Reading a nanobody interface on a MerR-type domain

The surface this nanobody covers is a mostly helical patch of a bacterial HTH merR-type domain-containing protein, where aromatic and aliphatic side chains lie beside positively charged ones. Every structure and outcome here reflects a computed view of the interface, not a laboratory measurement.

Target sequence: MDIKKLYYSIGEVSKMTGLKQYVLRYWETEFKQLKPQKNRSGNRTYRQADIDTILTIKSLLYDKKFTIVGARKQLNSGVEGMGDGEEGSTSSGMSEKQKTALGEIKEELQKILDIIAE

Starting nanobody sequence: EVQLLESGGGLVQPGGSLRLSCAASGFTFSKSWMSWVRQAPGKGPEWVSAIDPDGDDADYADSVKGRFTISRDNSKNTLYLQMNSLRAEDTAVYYCAKIIFGGPPYFEYRGQGTLVTVSS

Predicted structure:
Amino acid sequence: MDIKKLYYSIGEVSKMTGLKQYVLRYWETEFKQLKPQKNRSGNRTYRQADIDTILTIKSLLYDKKFTIVGARKQLNSGVEGMGDGEEGSTSSGMSEKQKTALGEIKEELQKILDIIAE
Amino acid sequence: EVQLLESGGGLVQPGGSLRLSCAASGFTFSKSWMSWVRQAPGKGPEWVSAIDPDGDDADYADSVKGRFTISRDNSKNTLYLQMNSLRAEDTAVYYCAKIIFGGPPYFEYRGQGTLVTVSS
């Protein structure tokens, strides 16, 4: 299908990305890279570049389990991958206990979401 | 600790209206995204609506869009849901929730909910 539209509504983007509109609006407040234009009625209009940014944020938060702060740093830096500076230890990055704790926290949040979604 | 108290439910005829209220305490209400979620008999929870901290941006499930209006009064720490053109399908227990963001969002419920029954 040819889907070469210039502009998308927040409702269309919601369906395309699988994200609720309030999530998209919240991300707008937390990520300066996501600044969709508004039409003269005050409704948000998204371009493909905005959608690409949204999908990047989704990947960082949902797939790679970054925090909001970590994802913001990742987008702002434009440099290689992970922020090693979040860990106070050597160049090896996070300690084994820190990695395990973060993994457990992320799993607990996902578990709670699955319960609520039922 | 978050405390939420829903009220305003009742029995109403199809086409009627109700206004739900939710009194909030134990957190900074004016900085929180808030939501209404409902649970019909024998079904799982269904998201209804969400509103940003300032009350400027609201979002609705397709099933209620155009009929329900979420609002808030930050001076009274109160969340509202105006329900118009009610249908039998709107029969449910309605819960007020704080939205927790991070990865996928989730809803923090604390109240017992308020029952809305739409019956002819």
């Amino acid at each position: 299908m040819d889907i070469k539209k210039l502009y998308y509504s927040i409702g269309e983007v919601s369906k395309m990305t699988g994200l609720k509109q309030y999530v998209l609006r919240y991300w707008e407040t937390e990520f300066k890279q996501l600044k969709p234009q508004k039409n003269r009625s005050g409704n948000r209009t998204y371009r493909q570049a905005d959608i690409d940014t949204i999908l990047t944020i989704k990947s960082l938060l949902y797939d790679k389990k970054f925090t909001i702060v970590g994802a913001r740093k990742q987008l702002n830096s434009g440099v290689e991958g992970m922020g090693d500076g979040e860990e106070g230890s050597t160049s090896s990055g996070m300690s084994e206990k820190q990695k395990t704790a973060l993994g457990e926290i992320k799993e607990e949040l996902q578990k709670i979401l699955d319960i609520i979604a039922e | 600790e978050v405390q939420l108290l829903e009220s305003g439910g009742g029995l109403v005829q199809p086409g009627g209206s109700l206004r739900l209220s939710c009194a909030a305490s134990g957190f900074t209400f004016s900085k929180s995204w808030m939501s209404w979620v409902r649970q019909a008999p024998g079904k799982g929870p269904e998201w209804v609506s969400a509103i940003d901290p300032d009350g400027d941006d609201a979002d609705y499930a397709d099933s209620v869009k155009g009929r329900f209006t979420i609002s808030r009064d930050n001076s009274k720490n109160t969340l509202y849901l105006q329900m118009n053109s009610l249908r039998a399908e709107d029969t449910a227990v309605y819960y007020c929730a704080k939205i927790i963001f991070g990865g996928p969002p989730y809803f923090e419920y604390r109240g017992q909910g308020t029952l809305v029954t739409v019956s002819s």

Numbering runs sequentially along each chain, with no antibody scheme. At the start, the binder's Trp33 in CDR1, Trp47 in the framework, Ala50 in CDR2, and Ile99, Phe101 and Pro105 in CDR3 surround target Tyr22. Binder Asp57 meets target Arg25 and Arg44, while binder Pro104 rests on target Tyr62. All mutations are in the binder, and each variant is built on and compared with the parent, the best design so far.

Can I order G103Y, P104V and Y106R without worrying about losing binding? No, predicted binding drops sharply. In the parent's CDR3, Gly103 grazes target Leu61 and Tyr62, Pro104 lies against Tyr62, and Tyr106 has no lasting contact. The variant cannot be placed reliably. Replacing both a flexible glycine and a rigid proline may disturb the loop's turn.

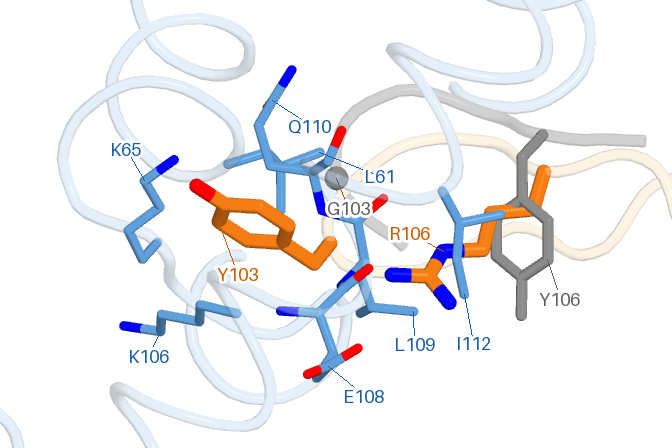
G103Y and Y106R are laid onto the parent's pose near target Leu61, Lys65 and Leu109, with old side chains gray, new ones orange and target residues blue. Each close-up shows one of several predicted models, with close polar atoms joined by dashes; some don't hold up in repeat predictions, and the text doesn't count them.

Might the G103W and Y106K variant be expected to bind more poorly? Yes, much poorer binding is expected. Pro104 stays this time, yet no dependable pose emerges. A bulky ring may be hard to fit at 103 in this loop, though its effect cannot be separated from the lysine's.

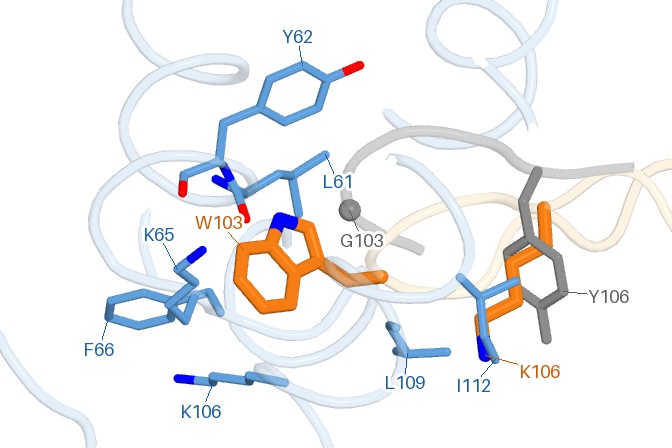
G103W and Y106K are laid onto the parent's pose near target Leu61, Tyr62 and Lys65.

How do D57E, A58G and G103P change affinity? They probably leave the predicted affinity about the same. In a shifted pose, the longer Glu57 in CDR2 forms salt bridges with target Arg25 as well as Arg44, and Pro103 settles against target Leu61 and Tyr62. However, Gly58 lacks the backbone hydrogen bond that Ala58 makes to Arg25. Gains and losses may cancel, and the parent stays.

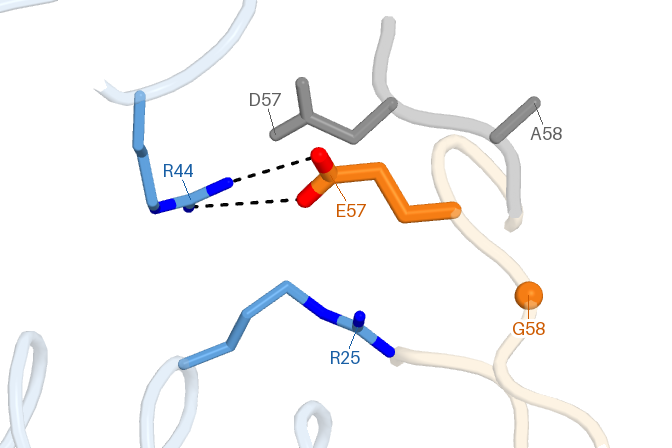
D57E and A58G are shown with target Arg25 and Arg44.

Can I make D57Q, D59S and F101I without sacrificing binding? No, modelled binding falls steeply, with no reliable pose. Glutamine removes the charge that pairs with target Arg44. Serine shortens Asp59, which hydrogen-bonds to the backbone of target Gln21 and Tyr22, and isoleucine removes a ring lying against target Tyr22 and Tyr26. Any of these could matter.

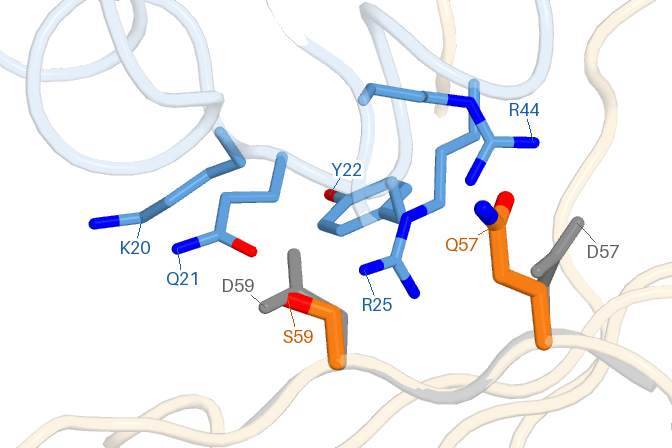
D59S and D57Q are overlaid on the parent's pose beside target Gln21, Tyr22, Arg25 and Arg44.

Might D57E with G103W bind more poorly? Yes, far poorer binding is predicted, and the binder finds no convincing placement. Since Glu57 has already appeared in a tolerated combination, suspicion falls on putting tryptophan where this parent's glycine only brushes target Leu61 and Tyr62.

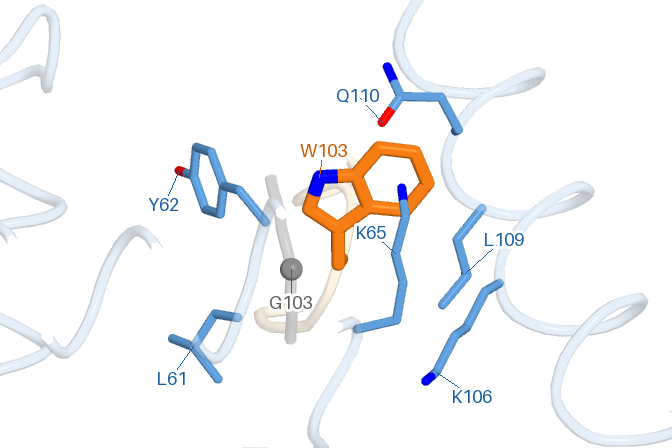
G103W is overlaid on the parent's pose near target Leu61, Tyr62 and Lys65.

How do D57E and Y106K change affinity? They are predicted to raise it greatly, and this variant becomes the parent. The pose shifts, and Glu57 keeps the salt bridge to target Arg44 while adding one to Arg25, plausibly through its extra reach. Lys106, like the tyrosine before it, has no steady contact, so contacts do not explain any part it plays. The credit belongs to the pair.

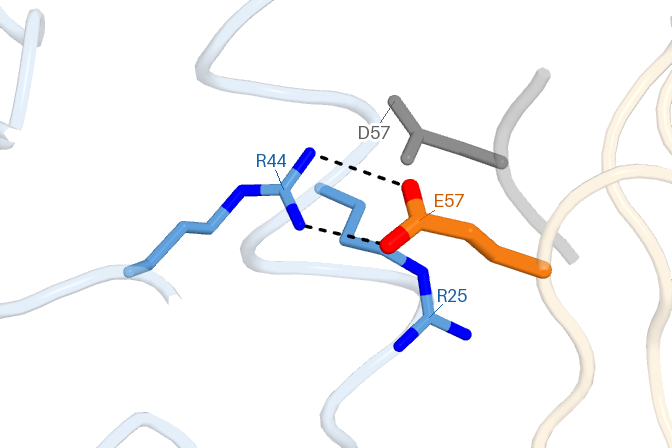
D57E is shown with target Arg25 and Arg44.

Can I order D54S and A58G without risking binding? Yes, predicted binding improves, and both CDR2 mutations are carried forward. Position 54 makes no stable contact before or after, and position 58 only skims target Arg25 in both designs. The pose moves, but the contacts offer no clear explanation for the gain.

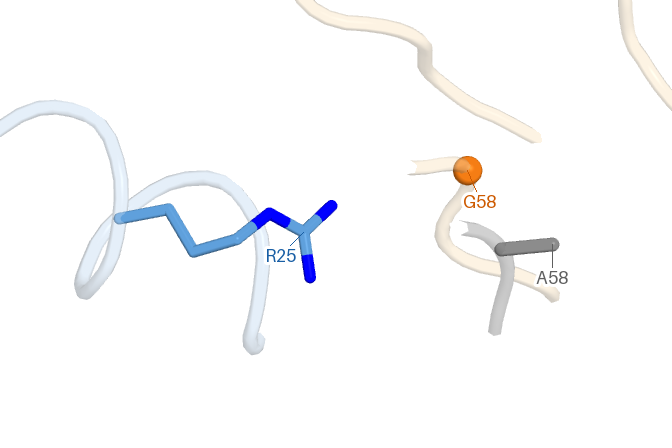
A58G is shown beside target Arg25.

Might G103W with E108D weaken binding? Yes, much weaker binding is expected. Trp103 lies against target Leu19, Leu61 and Tyr62, and Asp108 in CDR3 picks up a faint touch of target Ile112. As the pose shifts, however, binder Pro104 loses target Tyr62 and binder Pro105 loses target Tyr22. The new packing may come at the expense of more useful packing.

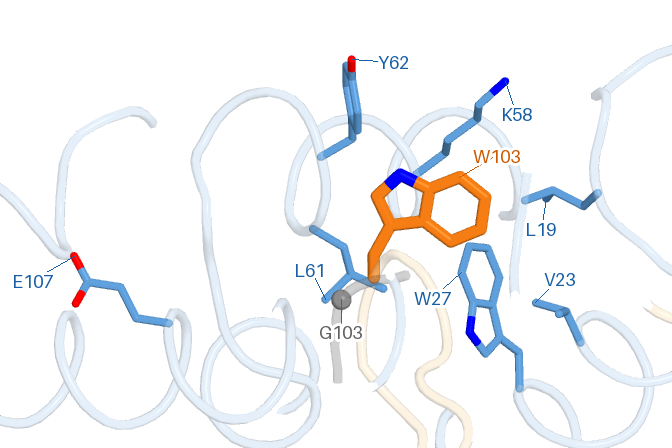
G103W is shown among target Leu19, Trp27, Leu61 and Tyr62.

What do G102V and P105M do to affinity? They are predicted to lower it greatly, leaving no trustworthy pose. In the parent, Gly102 grazes target Leu61 and Ile68, and Pro105 sits on target Tyr22 and Val23. Both replacements are hydrophobic, but they may not support the backbone shape that fits CDR3 here.

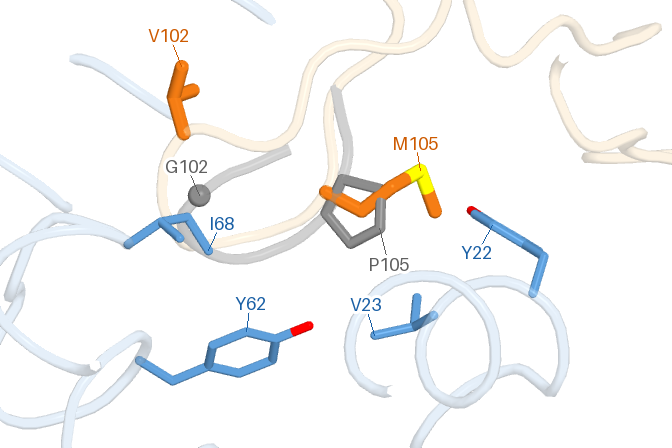
P105M and G102V are laid onto the parent's pose near target Tyr22, Val23, Tyr62 and Ile68.

Can I introduce P104G and Y109F without losing binding? No, computed binding drops a long way. In a shifted pose, Gly104 hardly reaches target Tyr62, while CDR3's Phe109 gains contact with target Leu109. Losing proline's packing and rigidity plausibly outweighs that addition.

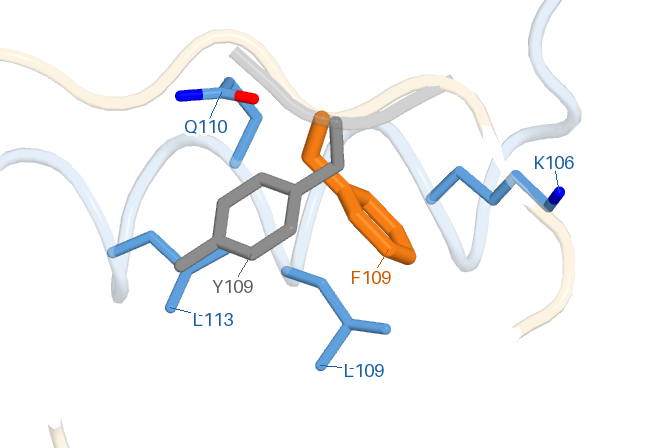
Y109F is shown near target Lys106, Leu109 and Leu113, with the parent laid onto the new pose.

Might the P53K and G103P variant bind more poorly? Yes, it is expected to be far worse. Pro103 again rests on target Leu61 and Tyr62, and position 53 has no steady contact either way, so these contacts do not explain the loss. The pose shifts, and Pro53 may be helping to shape CDR2.

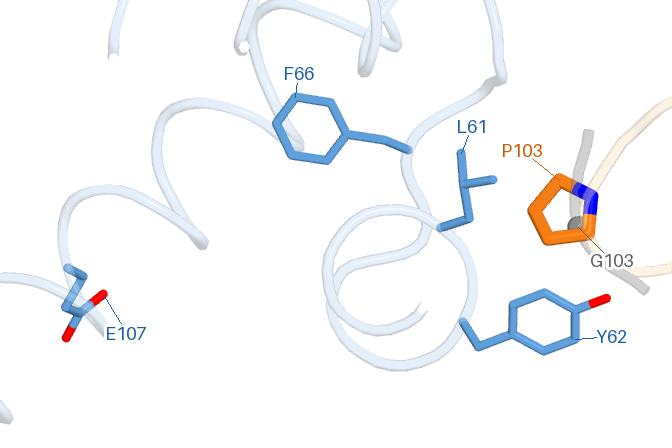
G103P is shown with target Leu61, Tyr62 and Phe66.

How do E57G, G103P and K106Y change affinity? Predicted affinity falls sharply. Gly57 makes a backbone hydrogen bond to target Arg25 but cannot form salt bridges. In the altered pose, binder Asp59 pairs with Arg25 and gives up its hydrogen bond to target Gln21. Pro103 meets target Leu61 and Tyr62, and position 106 stays unengaged. The missing glutamate is a plausible cause, though it is not isolated.

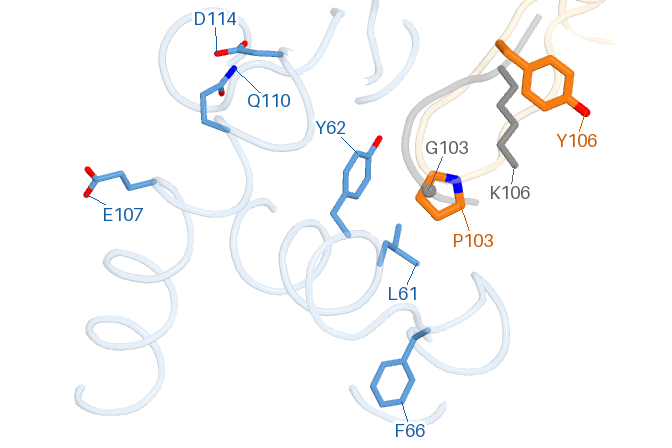
G103P and K106Y are shown with target Leu61, Tyr62, Phe66 and Gln110.

Can I order G102T, G103W and F107H without worrying about binding? Yes, binding is predicted to improve, and this becomes the parent. The pose shifts, and Trp103 nestles among target Tyr26, Trp27, Leu61, Tyr62 and Ile68, a hydrophobic surface suited to its broad ring. His107 hydrogen-bonds to target Tyr22, which Phe107 only brushes, while Thr102 gives up glycine's faint contacts. Given the earlier Trp103 variants, the ring seems to need one or both of these CDR3 companions.

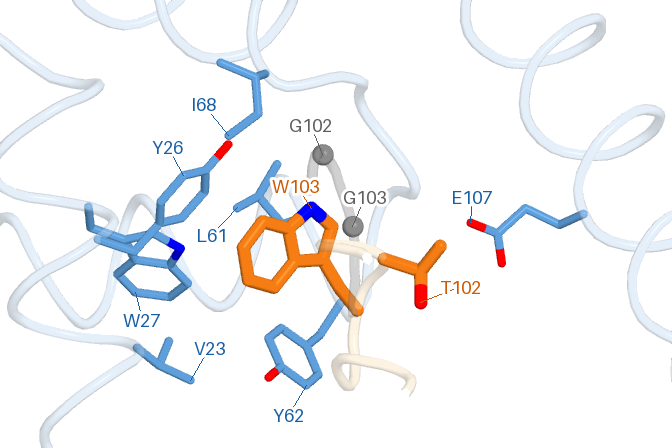
G103W and G102T are shown with target Tyr26, Trp27, Leu61, Tyr62 and Ile68.

Might W33F with P104I bind more poorly? Yes, a large loss is expected. Ile104 still meets target Tyr62, and Phe33 keeps target Tyr22 and Tyr26, but the smaller ring loses Arg25. Binder Asp52 and Asp59 pair with that arginine in a shifted pose, while Asp59 loses its hydrogen bond to target Gln21 and Trp103 leaves target Tyr26 and Trp27. New salt bridges apparently cannot make up for the disturbed fit.

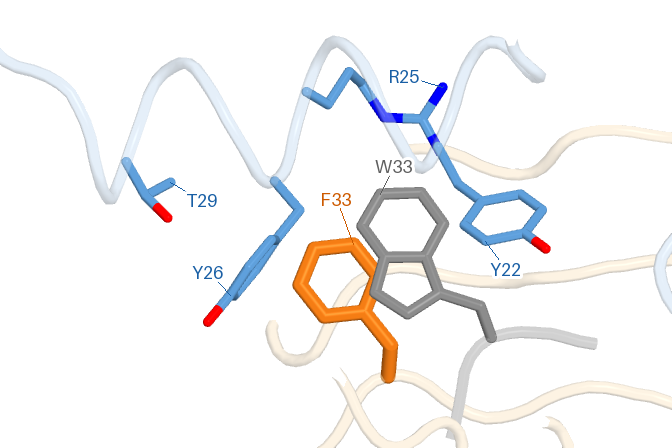
W33F is shown with target Tyr22, Arg25 and Tyr26.

How do F101M and K106G affect affinity? They are predicted to lower it greatly. Met101 retains target Tyr26 but loses Tyr22, and binder Trp103 trades target Tyr26 and Ile68 for Leu19 as the pose moves. A flat ring at 101 may span the tyrosines better, and glycine at 106, still without steady contact, may loosen the loop.

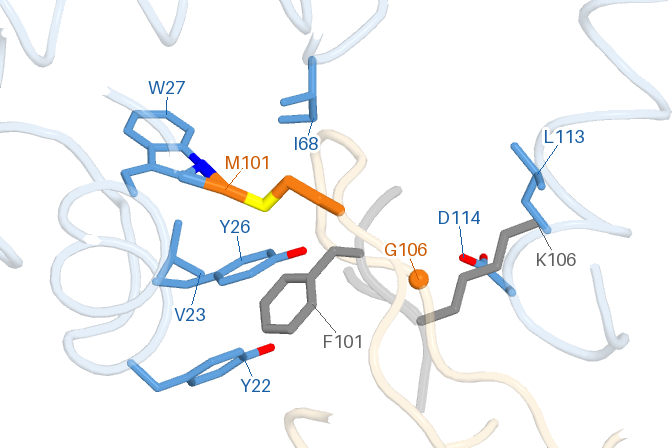
F101M and K106G are shown with target Tyr22, Tyr26, Trp27 and Ile68.

Can I make E57G and W103P and keep binding intact? No, modelled binding drops. Gly57 loses the salt bridges to target Arg25 and Arg44 and merely grazes Arg25. Pro103 holds target Leu61 and Tyr62 but misses Tyr26, Trp27 and Ile68. Both smaller residues give up interactions, so either could contribute.

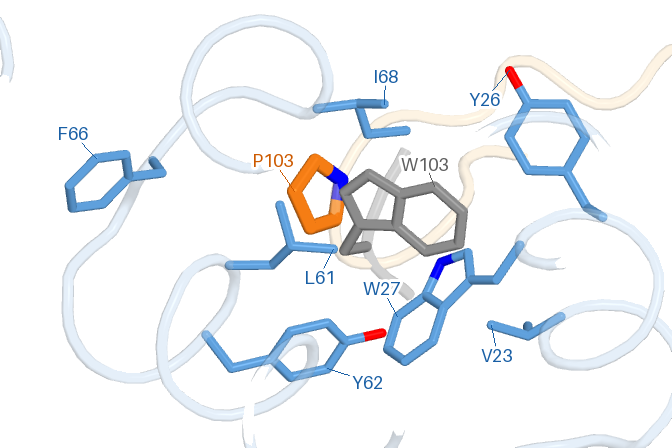
W103P is shown among target Tyr26, Trp27, Leu61, Tyr62 and Ile68.

Might the G58I, I99F and W103R variant bind more poorly? Yes, far poorer binding is expected, with no credible pose. Ile58 adds bulk near target Arg25, Phe99 may crowd target Tyr22 where isoleucine fits, and Arg103 brings charge to a hydrophobic patch. Their separate effects are unknown.

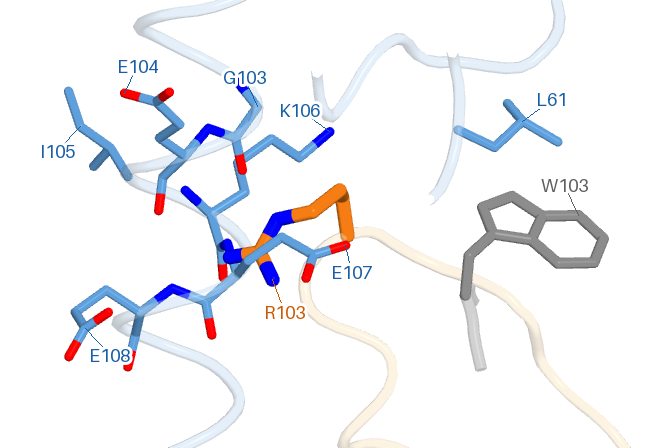
W103R is laid onto the parent's pose near target Leu61, Glu104 and Glu107.

The best design overall carries D54S, D57E, A58G, G102T, G103W, Y106K and F107H. It has a confidently modelled interface and is predicted to bind far better than the starting nanobody.

Final sequence: EVQLLESGGGLVQPGGSLRLSCAASGFTFSKSWMSWVRQAPGKGPEWVSAIDPSGDEGDYADSVKGRFTISRDNSKNTLYLQMNSLRAEDTAVYYCAKIIFTWPPKHEYRGQGTLVTVSS

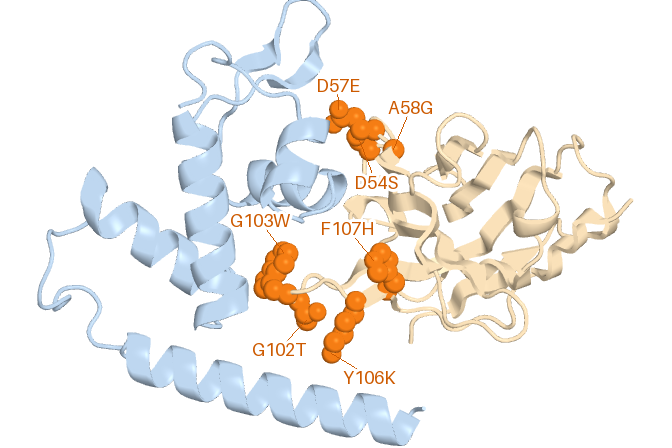
The whole final complex shows the target in pale blue and the binder in pale orange, with side chains that differ from the start as orange spheres.

The predictions favor a binder that encloses target Tyr22 with aromatic Trp33, Trp47 and Phe101 and aliphatic Ala50, Ile99 and Pro105, supported by hydrogen bonds from Asp59 and His107. They favor a long acidic side chain at 57 to reach target Arg25 and Arg44, together with Lys106, Ser54 and Gly58, whose roles the contacts leave unexplained. For the target's hydrophobic patch around Trp27, Leu61 and Tyr62, they favor Trp103 beside Pro104, but only in the loop that also carries Thr102 and His107.

They disfavor combinations that remove the acid at 57, shrink the aromatic residues at 33 or 101, replace the prolines at 53, 104 or 105, or add a large side chain at 103 without its companions. Because the mutations come in groups, these are inferences about each position. The favored designs add contacts while preserving the packing around target Tyr22 and Tyr62.